Interviewer: The target is an acylphosphatase from Eubacteriales: MVIRKHYYVDGRVQGVGFRYRAYYVAQNYGLTGYAINLDDGRVELEVQGEQALVDSFLDKVEEGHFIRIDSFEARSMPVNPDDNQFYID

The starting binder is a nanobody: QVQLQESGGGLVQPGGSLRLSCAASGSFSSRFVMGWYRQAPGKQRELVAAIDPEGDTDYADSVKGRFTISRDNAKNTVYLQMNSLKPEDTAVYYCTAFDFFSDESYWGQGTQVTVSS

Structure prediction before any mutation:
């Protein structure tokens, strides 16, 4: 089942390769969406694809050497069938 | 394989400055996240500073405003400028790198920084 989720992620997530790790994981999992740094120090991301892979996404990203997720907010989103890439800002 | 070599450590008085350098060799890439960790005797290793491929940085709260991380991709080198040094900054400082593509991390051998009167 294809799902889409929106996250705000807080912790050691900027300047530590979070967005690049997210891109790599998304490519490996066949997920689409985006990750961008917010001015308040959080990362905003959306991730779309197979439910099991979407549900494991943040745990896989947090395996990054410098990354520490302290908290996140999650929201379900409508699937966008035209979404065909994962981009980072 | 990536090898990381730190230099610039030493003994310095409180309030002094040191500049650490970390030269990368081997299959190093400008896409790596680079950073510095430190470990004081009897304490766990802690992040000091990190810098990503776009130059965005992160610092431990205890060093903000005193330490500056930078990178020179043409020389495959990352620097840590340490100003206003305090005795609590005494530690072994380790350069480290992470390749988010291959999921591999690399560590230098460490360089001692001692802040003492």
């Amino acid at each position: 089942m294809v799902i889409r989720k929106h996250y705000y992620v807080d912790g050691r997530v900027q300047g530590v390769g979070f967005r690049y790790r997210a891109y790599y994981v998304a490519q490996n999992y066949g997920l689409t969406g985006y990750a961008i740094n917010l001015d308040d120090g959080r990362v905003e991301l959306e991730v779309q694809g197979e439910q099991a892979l979407v549900d494991s996404f943040l745990d896989k990203v947090e395996e990054g050497h410098f990354i520490r997720i302290d908290s996140f907010e999650a929201r379900s989103m409508p699937v966008n069938p035209d979404d065909n890439q994962f981009y980072i800002d | 394989q990536v090898q990381l070599q730190e230099s610039g450590g030493g003994l310095v008085q409180p309030g002094g400055s040191l500049r650490l350098s970390c030269a990368a060799s081997g299959s190093f890439s400008s896409r790596f996240v680079m950073g510095w960790y430190r470990q004081a005797p009897g304490k766990q290793r802690e992040l000091v500073a990190a810098i990503d491929p776009e130059g965005d940085t992160d610092y431990a709260d205890s060093v903000k405003g005193r330490f500056t991380i930078s990178r020179d991709n043409a020389k495959n080198t990352v620097y840590l400028q340490m100003n206003s040094l305090k005795p609590e900054d005494t530690a072994v400082y380790y350069c480290t790198a992470f390749d988010f593509f291959s999921d591999e991390s690399y560590w230098g051998q460490g360089t001692q920084v001692t802040v003492s009167s």

How does it sit?

Designer: All structures and binding effects here are computed rather than measured. Numbering runs sequentially along each chain, without an antibody scheme. The binder's Val33, Tyr37, Leu47, Ala50, Thr96 and Phe98 gather around the target's loop residue Phe66. CDR2 meets the target's Gly15, Val16, Arg19 and Tyr20, while CDR3 reaches Tyr20, Arg21, Tyr24 and His65. Each candidate is compared with the reference, the best design so far.

Interviewer: Would A50S, in CDR2, tighten or loosen the grip on the target?

Designer: Neither, the prediction suggests. Like alanine, serine rests against the target's Phe66, and it adds a hydrogen bond to the backbone of Gly15. That bond may only repay the cost of taking a hydroxyl out of water. Ala50 stays.

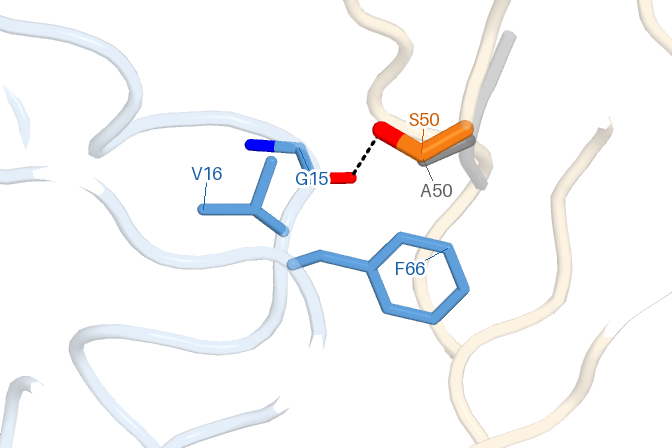
A50S beside the target's Gly15, Val16 and Phe66, with the old side chain gray, the new one orange and target residues blue. Throughout, dashed lines are the polar contacts of just the one model drawn; the text goes by what most predictions agree on, which may be fewer bonds.

Interviewer: Does V33T in CDR1, together with F101V in CDR3, compromise binding?

Designer: No, it's a predicted improvement. Threonine is shaped much like valine and keeps its contacts with the target's Val16 and Phe66. The binder's Val101 still lies against the target's Tyr24 and gains a hydrogen bond to it through its own backbone. Either mutation could be responsible, and both enter the reference.

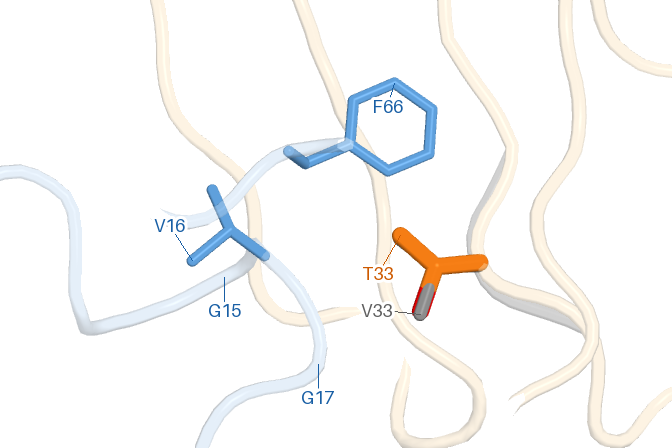
V33T with the target's Val16, Gly17 and Phe66.

Interviewer: If we swap in P53Y and F98T, does the binder hold on any differently?

Designer: Yes, it's predicted to lose much of its hold. In CDR2, Pro53 sits against the target's Tyr20, whereas tyrosine finds no lasting contact and gives up proline's backbone rigidity. In CDR3, Thr98 keeps the target's His65 and Phe66 but no longer reaches Gly64. This candidate can't separate the effects, and neither mutation is kept.

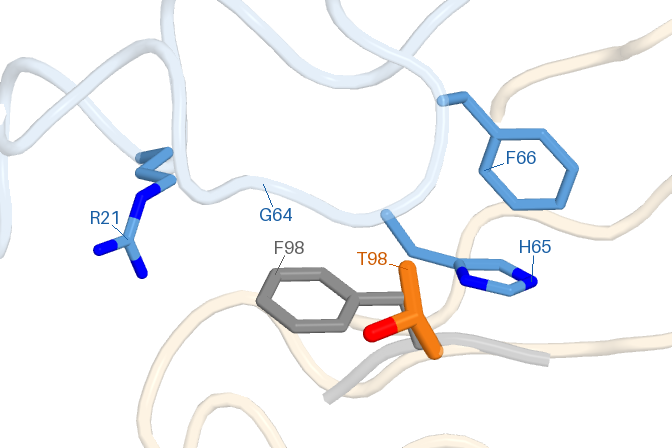
F98T with the target's Gly64, His65 and Phe66.

Interviewer: Is T33P expected to increase affinity?

Designer: No, a decrease is expected. Proline keeps the target's Phe66 but trades Val16 for Gly17, and the binder's Asp58 also leaves Val16. A new backbone hydrogen bond from the binder's Phe100 to the target's Arg21 apparently doesn't compensate. Proline may distort the local backbone, so Thr33 remains.

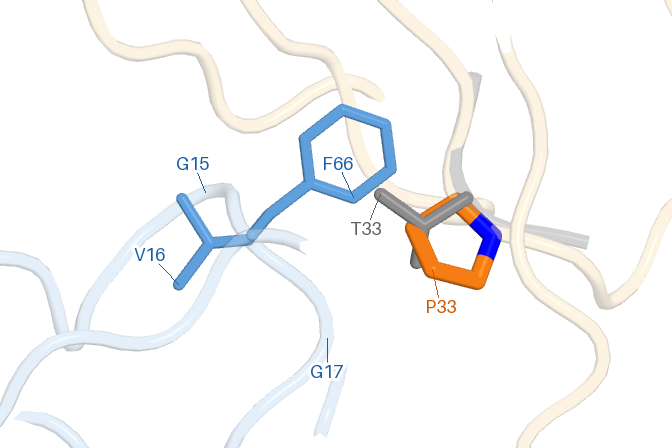
T33P with the target's Val16, Gly17 and Phe66.

Interviewer: True or false: G35I with V101W would boost affinity.

Designer: False; predicted affinity falls sharply. In the reference, CDR1's Gly35 only grazes the target's Phe66, and Val101 lies against its Tyr24. Both replacements add considerable bulk, so crowding is plausible. But this candidate has no reliable modelled placement, leaving no contacts to explain the loss. It is dropped.

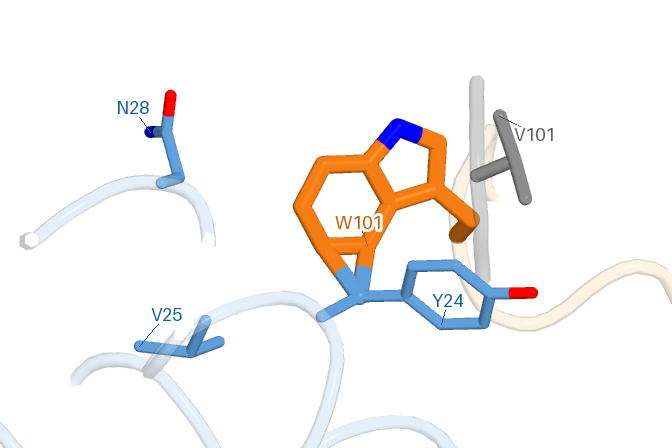
V101W with the target's Tyr24, Val25 and Asn28.

Interviewer: Would F98Y tighten or loosen the grip?

Designer: Probably neither, as modelled. The ring still lies along the target's Gly64, His65 and Phe66, and the added hydroxyl hydrogen-bonds to Arg21. Water may satisfy that arginine just as well. The reference keeps Phe98.

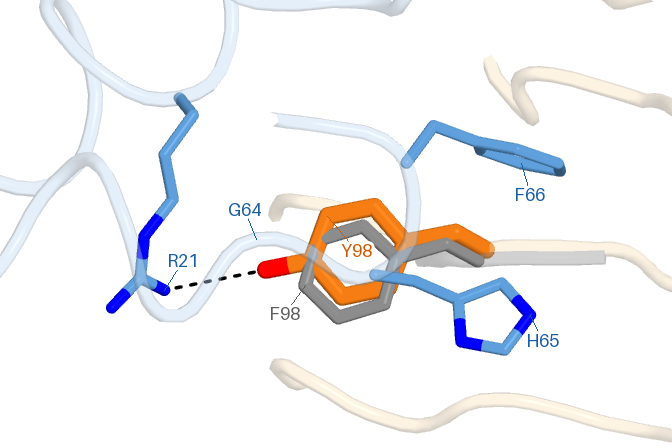
F98Y with the target's Arg21, Gly64, His65 and Phe66.

Interviewer: Does F98S compromise binding relative to the reference?

Designer: No, it roughly matches it in the prediction. Serine loses the target's Gly64 but still touches His65 and Phe66, so the ring seems dispensable here. That casts suspicion on P53Y in the earlier pair, although serine isn't threonine and doesn't settle it. The reference is unchanged.

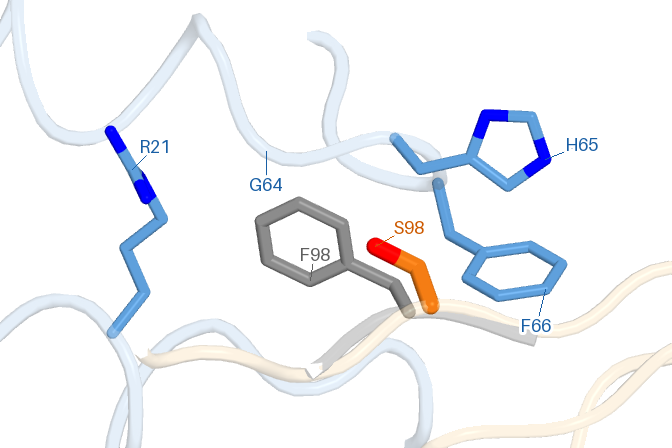
F98S with the target's Gly64, His65 and Phe66.

Interviewer: With T33L swapped in, does the binder hold on differently?

Designer: Yes, its modelled hold is far weaker. Leucine keeps threonine's contacts with the target's Val16 and Phe66 and also reaches Gly17. Touching more needn't mean fitting better: I infer that the longer side chain crowds that loop. Thr33 stays.

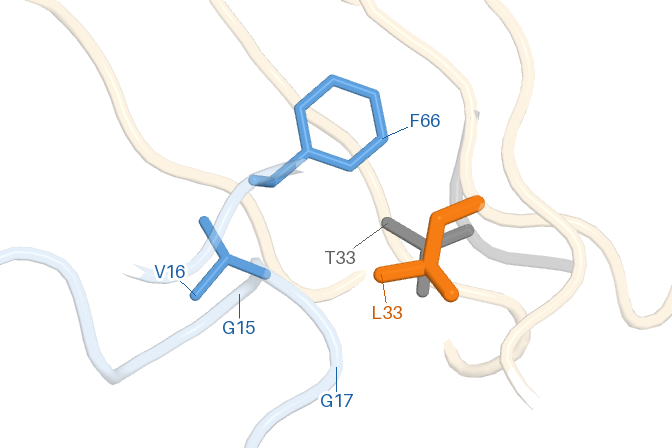
T33L with the target's Val16, Gly17 and Phe66.

Interviewer: Is D52F, in CDR2, expected to increase affinity?

Designer: No, a large decrease is expected. The reference's Asp52 fits against the target's Gly15 and Tyr20 and forms a salt bridge with Arg19. Phenylalanine removes that charge and needs more room. Either could matter, but the complex is too uncertain to read new contacts from. Asp52 is retained.

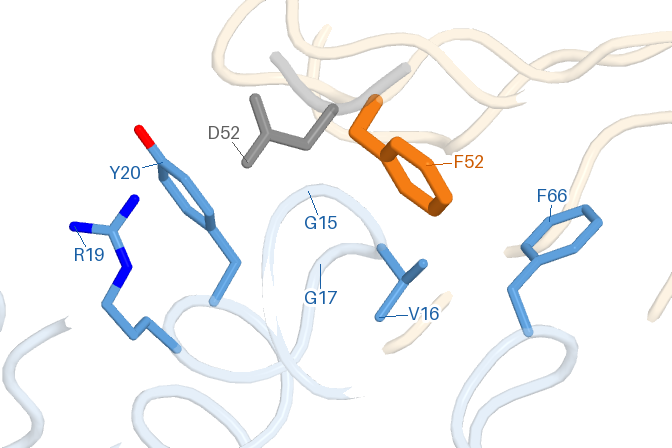
D52F with the target's Gly15, Arg19 and Tyr20.

Interviewer: True or false: G35I with D52V would boost affinity.

Designer: False; computed affinity drops steeply, again without a dependable binding position. Valine can't replace aspartate's salt bridge to the target's Arg19, and isoleucine adds bulk near its Phe66. Each position has now featured in another large loss, but neither mutation appears alone, so I can't divide the blame. Both are discarded.

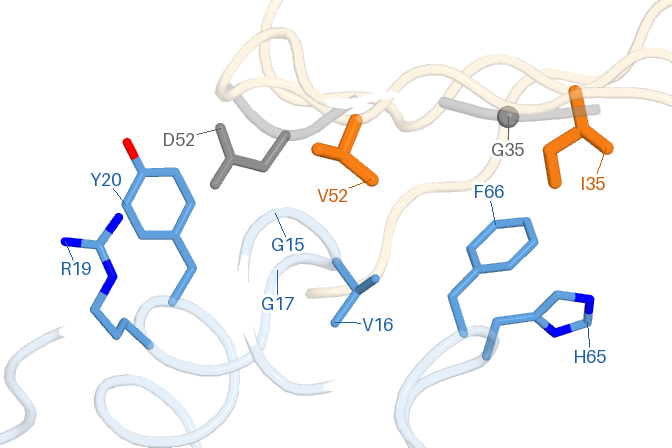
D52V and G35I with the target's Gly15, Arg19, Tyr20 and Phe66.

Interviewer: Would E54S, also in CDR2, tighten or loosen the grip?

Designer: Tighten it, according to the prediction. Glutamate forms a salt bridge with the target's Arg19, and both touches and hydrogen-bonds to Tyr20. Serine hydrogen-bonds to Arg19 and uses its backbone to bond to Tyr20, while the binder's Asp52 slips off that ring. With Asp52 and Asp56 already pairing with the arginine, a short neutral side chain may ease the crowding of negative charge. Ser54 joins the reference.

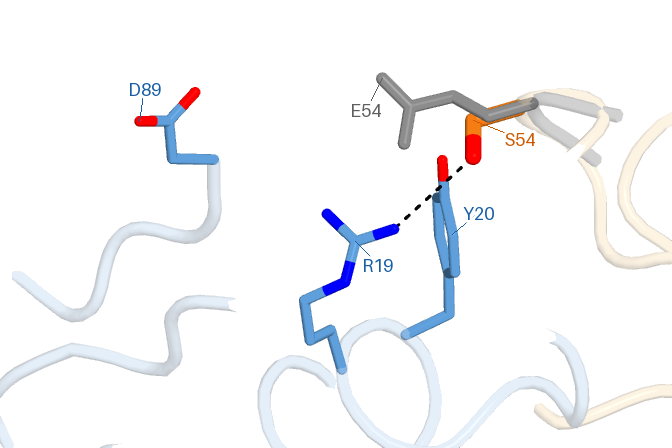
E54S with the target's Arg19 and Tyr20.

Interviewer: Does T33I compromise binding?

Designer: Yes, it's predicted to. Isoleucine adds the target's Gly17 to the Val16 and Phe66 contacts, as leucine does. The binder's Asp52 regains the target's Tyr20 and Ser54 gains a hydrogen bond to it, evidently without making up the loss. Isoleucine branches like threonine, so its extra size is a likely problem. We keep Thr33.

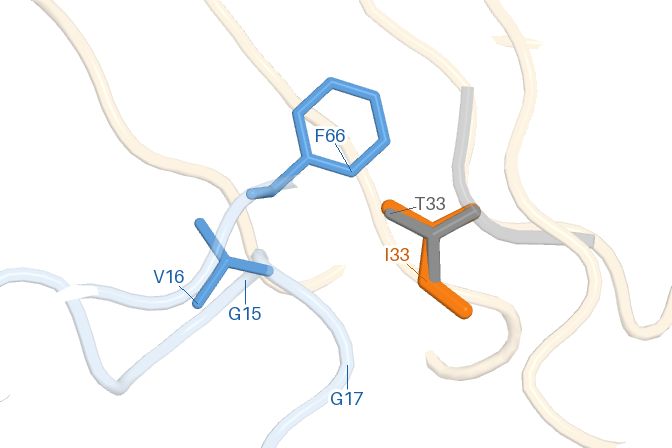
T33I with the target's Val16, Gly17 and Phe66.

Interviewer: If we swap in S54L, does the hold change?

Designer: Yes, the modelled binder holds on far less well. Leucine leans on the target's Tyr20, but the hydrogen bonds to Arg19 and Tyr20 disappear, and the binder's Phe98 leaves the target's Arg21. Glutamate and serine both offer Arg19 a polar partner, which this spot seems to need. Ser54 stays.

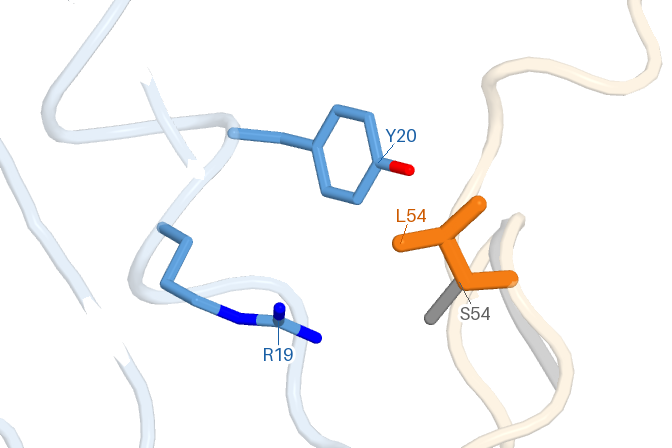
S54L with the target's Arg19 and Tyr20.

Interviewer: Is D56T expected to increase affinity?

Designer: No, little change is expected. This CDR2 aspartate has a salt bridge with the target's Arg19 and a hydrogen bond to Asn37; threonine just touches Gly15. Elsewhere, the binder's Asp52 regains Tyr20 and its Phe98 loses Arg21. Perhaps Asp52 and Ser54 satisfy Arg19 well enough. The reference keeps Asp56.

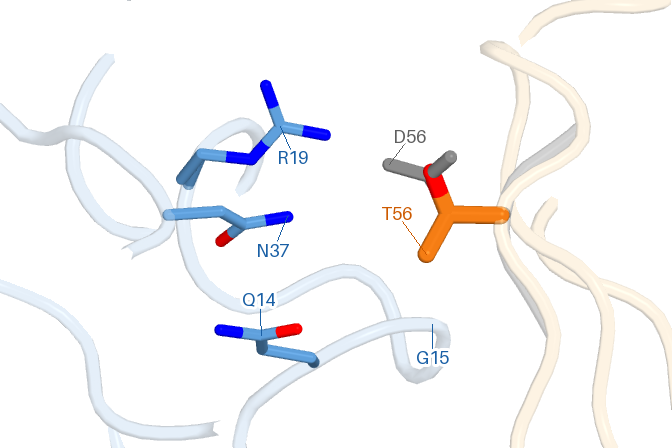
D56T with the target's Gly15, Arg19 and Asn37.

Interviewer: True or false: V101T would boost affinity.

Designer: False; predicted affinity stays about level. Threonine preserves both the contact and the backbone hydrogen bond with the target's Tyr24, which suggests that shape counts for more than polarity here. The binder's Ser54 gains a hydrogen bond to Tyr20, while its Phe98 loses Arg21. Val101 remains.

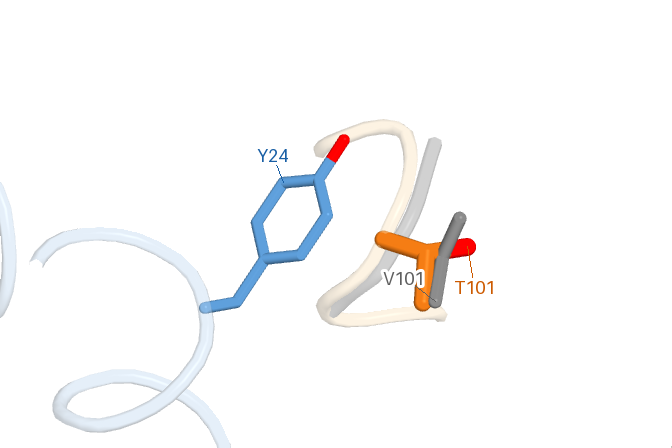
V101T with the target's Tyr24.

Interviewer: Would T33M with F98S tighten or loosen the grip?

Designer: Loosen it greatly, as modelled. Methionine reaches the target's Gly17 as well as Val16 and Phe66. Serine keeps only His65, giving up Arg21, Gly64 and Phe66. The binder's Phe100 also leaves Tyr24, though its Asp52 regains Tyr20. Since F98S alone is neutral on an earlier reference, I suspect methionine's length, but the mutations may interact. Neither is kept.

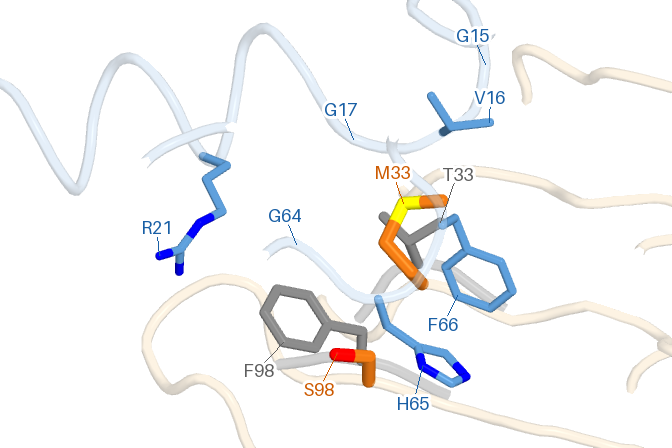
T33M and F98S with the target's Val16, Gly17, Arg21, His65 and Phe66.

Interviewer: Does F100P, in CDR3, compromise binding?

Designer: No, predicted binding improves. Phenylalanine touches the target's Tyr20, Arg21 and Tyr24. Proline gives up Tyr20, keeps the others and accepts a backbone hydrogen bond from Arg21. The binder's framework Tyr37 shifts from Phe66 to His65, hydrogen-bonding to that residue's backbone. Meanwhile the binder's Phe98 and Ser105 stop pressing against His65, and its Asp52 regains Tyr20. Proline may hold CDR3 in a well-fitting shape. This becomes the reference.

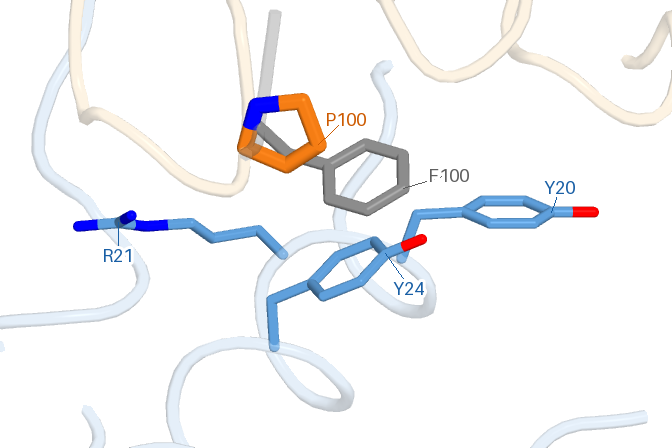
F100P with the target's Tyr20, Arg21 and Tyr24.

Interviewer: Which design comes out best overall?

Designer: The one carrying V33T, E54S, F100P and F101V: QVQLQESGGGLVQPGGSLRLSCAASGSFSSRFTMGWYRQAPGKQRELVAAIDPSGDTDYADSVKGRFTISRDNAKNTVYLQMNSLKPEDTAVYYCTAFDPVSDESYWGQGTQVTVSS

Its predicted binding is far better than the starting design's, and the interface is modelled with confidence.

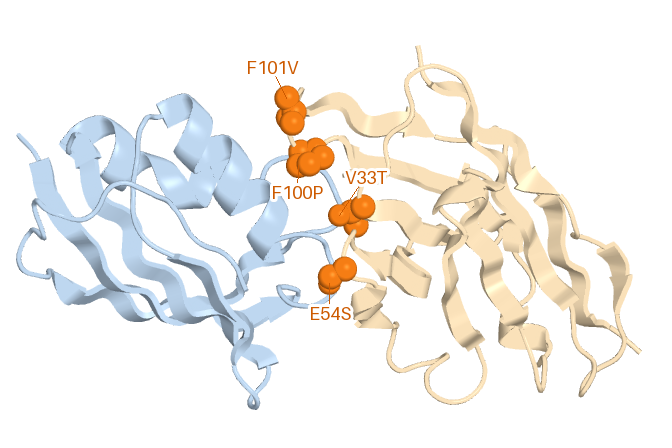
The whole final complex, with the target pale blue, the binder pale orange and side chains that differ from the start as orange spheres.

Interviewer: So what does this target want from a binder?

Designer: The predictions favor a close fit around its Val16, His65 and Phe66. Binder position 33 suits a compact residue such as threonine, with Leu47, Ala50 and Thr96 nearby and Tyr37 bonding to the target's His65. Position 98 is more forgiving, accepting tyrosine or serine as single mutations.

At the target's Arg19 and Tyr20, they favor aspartate at binder position 52 and a small polar residue at 54, with Pro53 retained between them. The charge at 56 appears optional. Along the target's helical Arg21 and Tyr24, they favor proline at 100 and a small branched residue at 101, both able to hydrogen-bond through the backbone. The binder's Asp103 pairs with the target's Arg21 and Lys60, though no candidate tests it.

They argue against proline or larger side chains at 33 and against hydrophobic replacements at 52 and 54. Bulk at 35, 53 and 101 is suspect, but appears only in paired mutations. An extra contact or hydrogen bond is not enough in itself to improve predicted binding.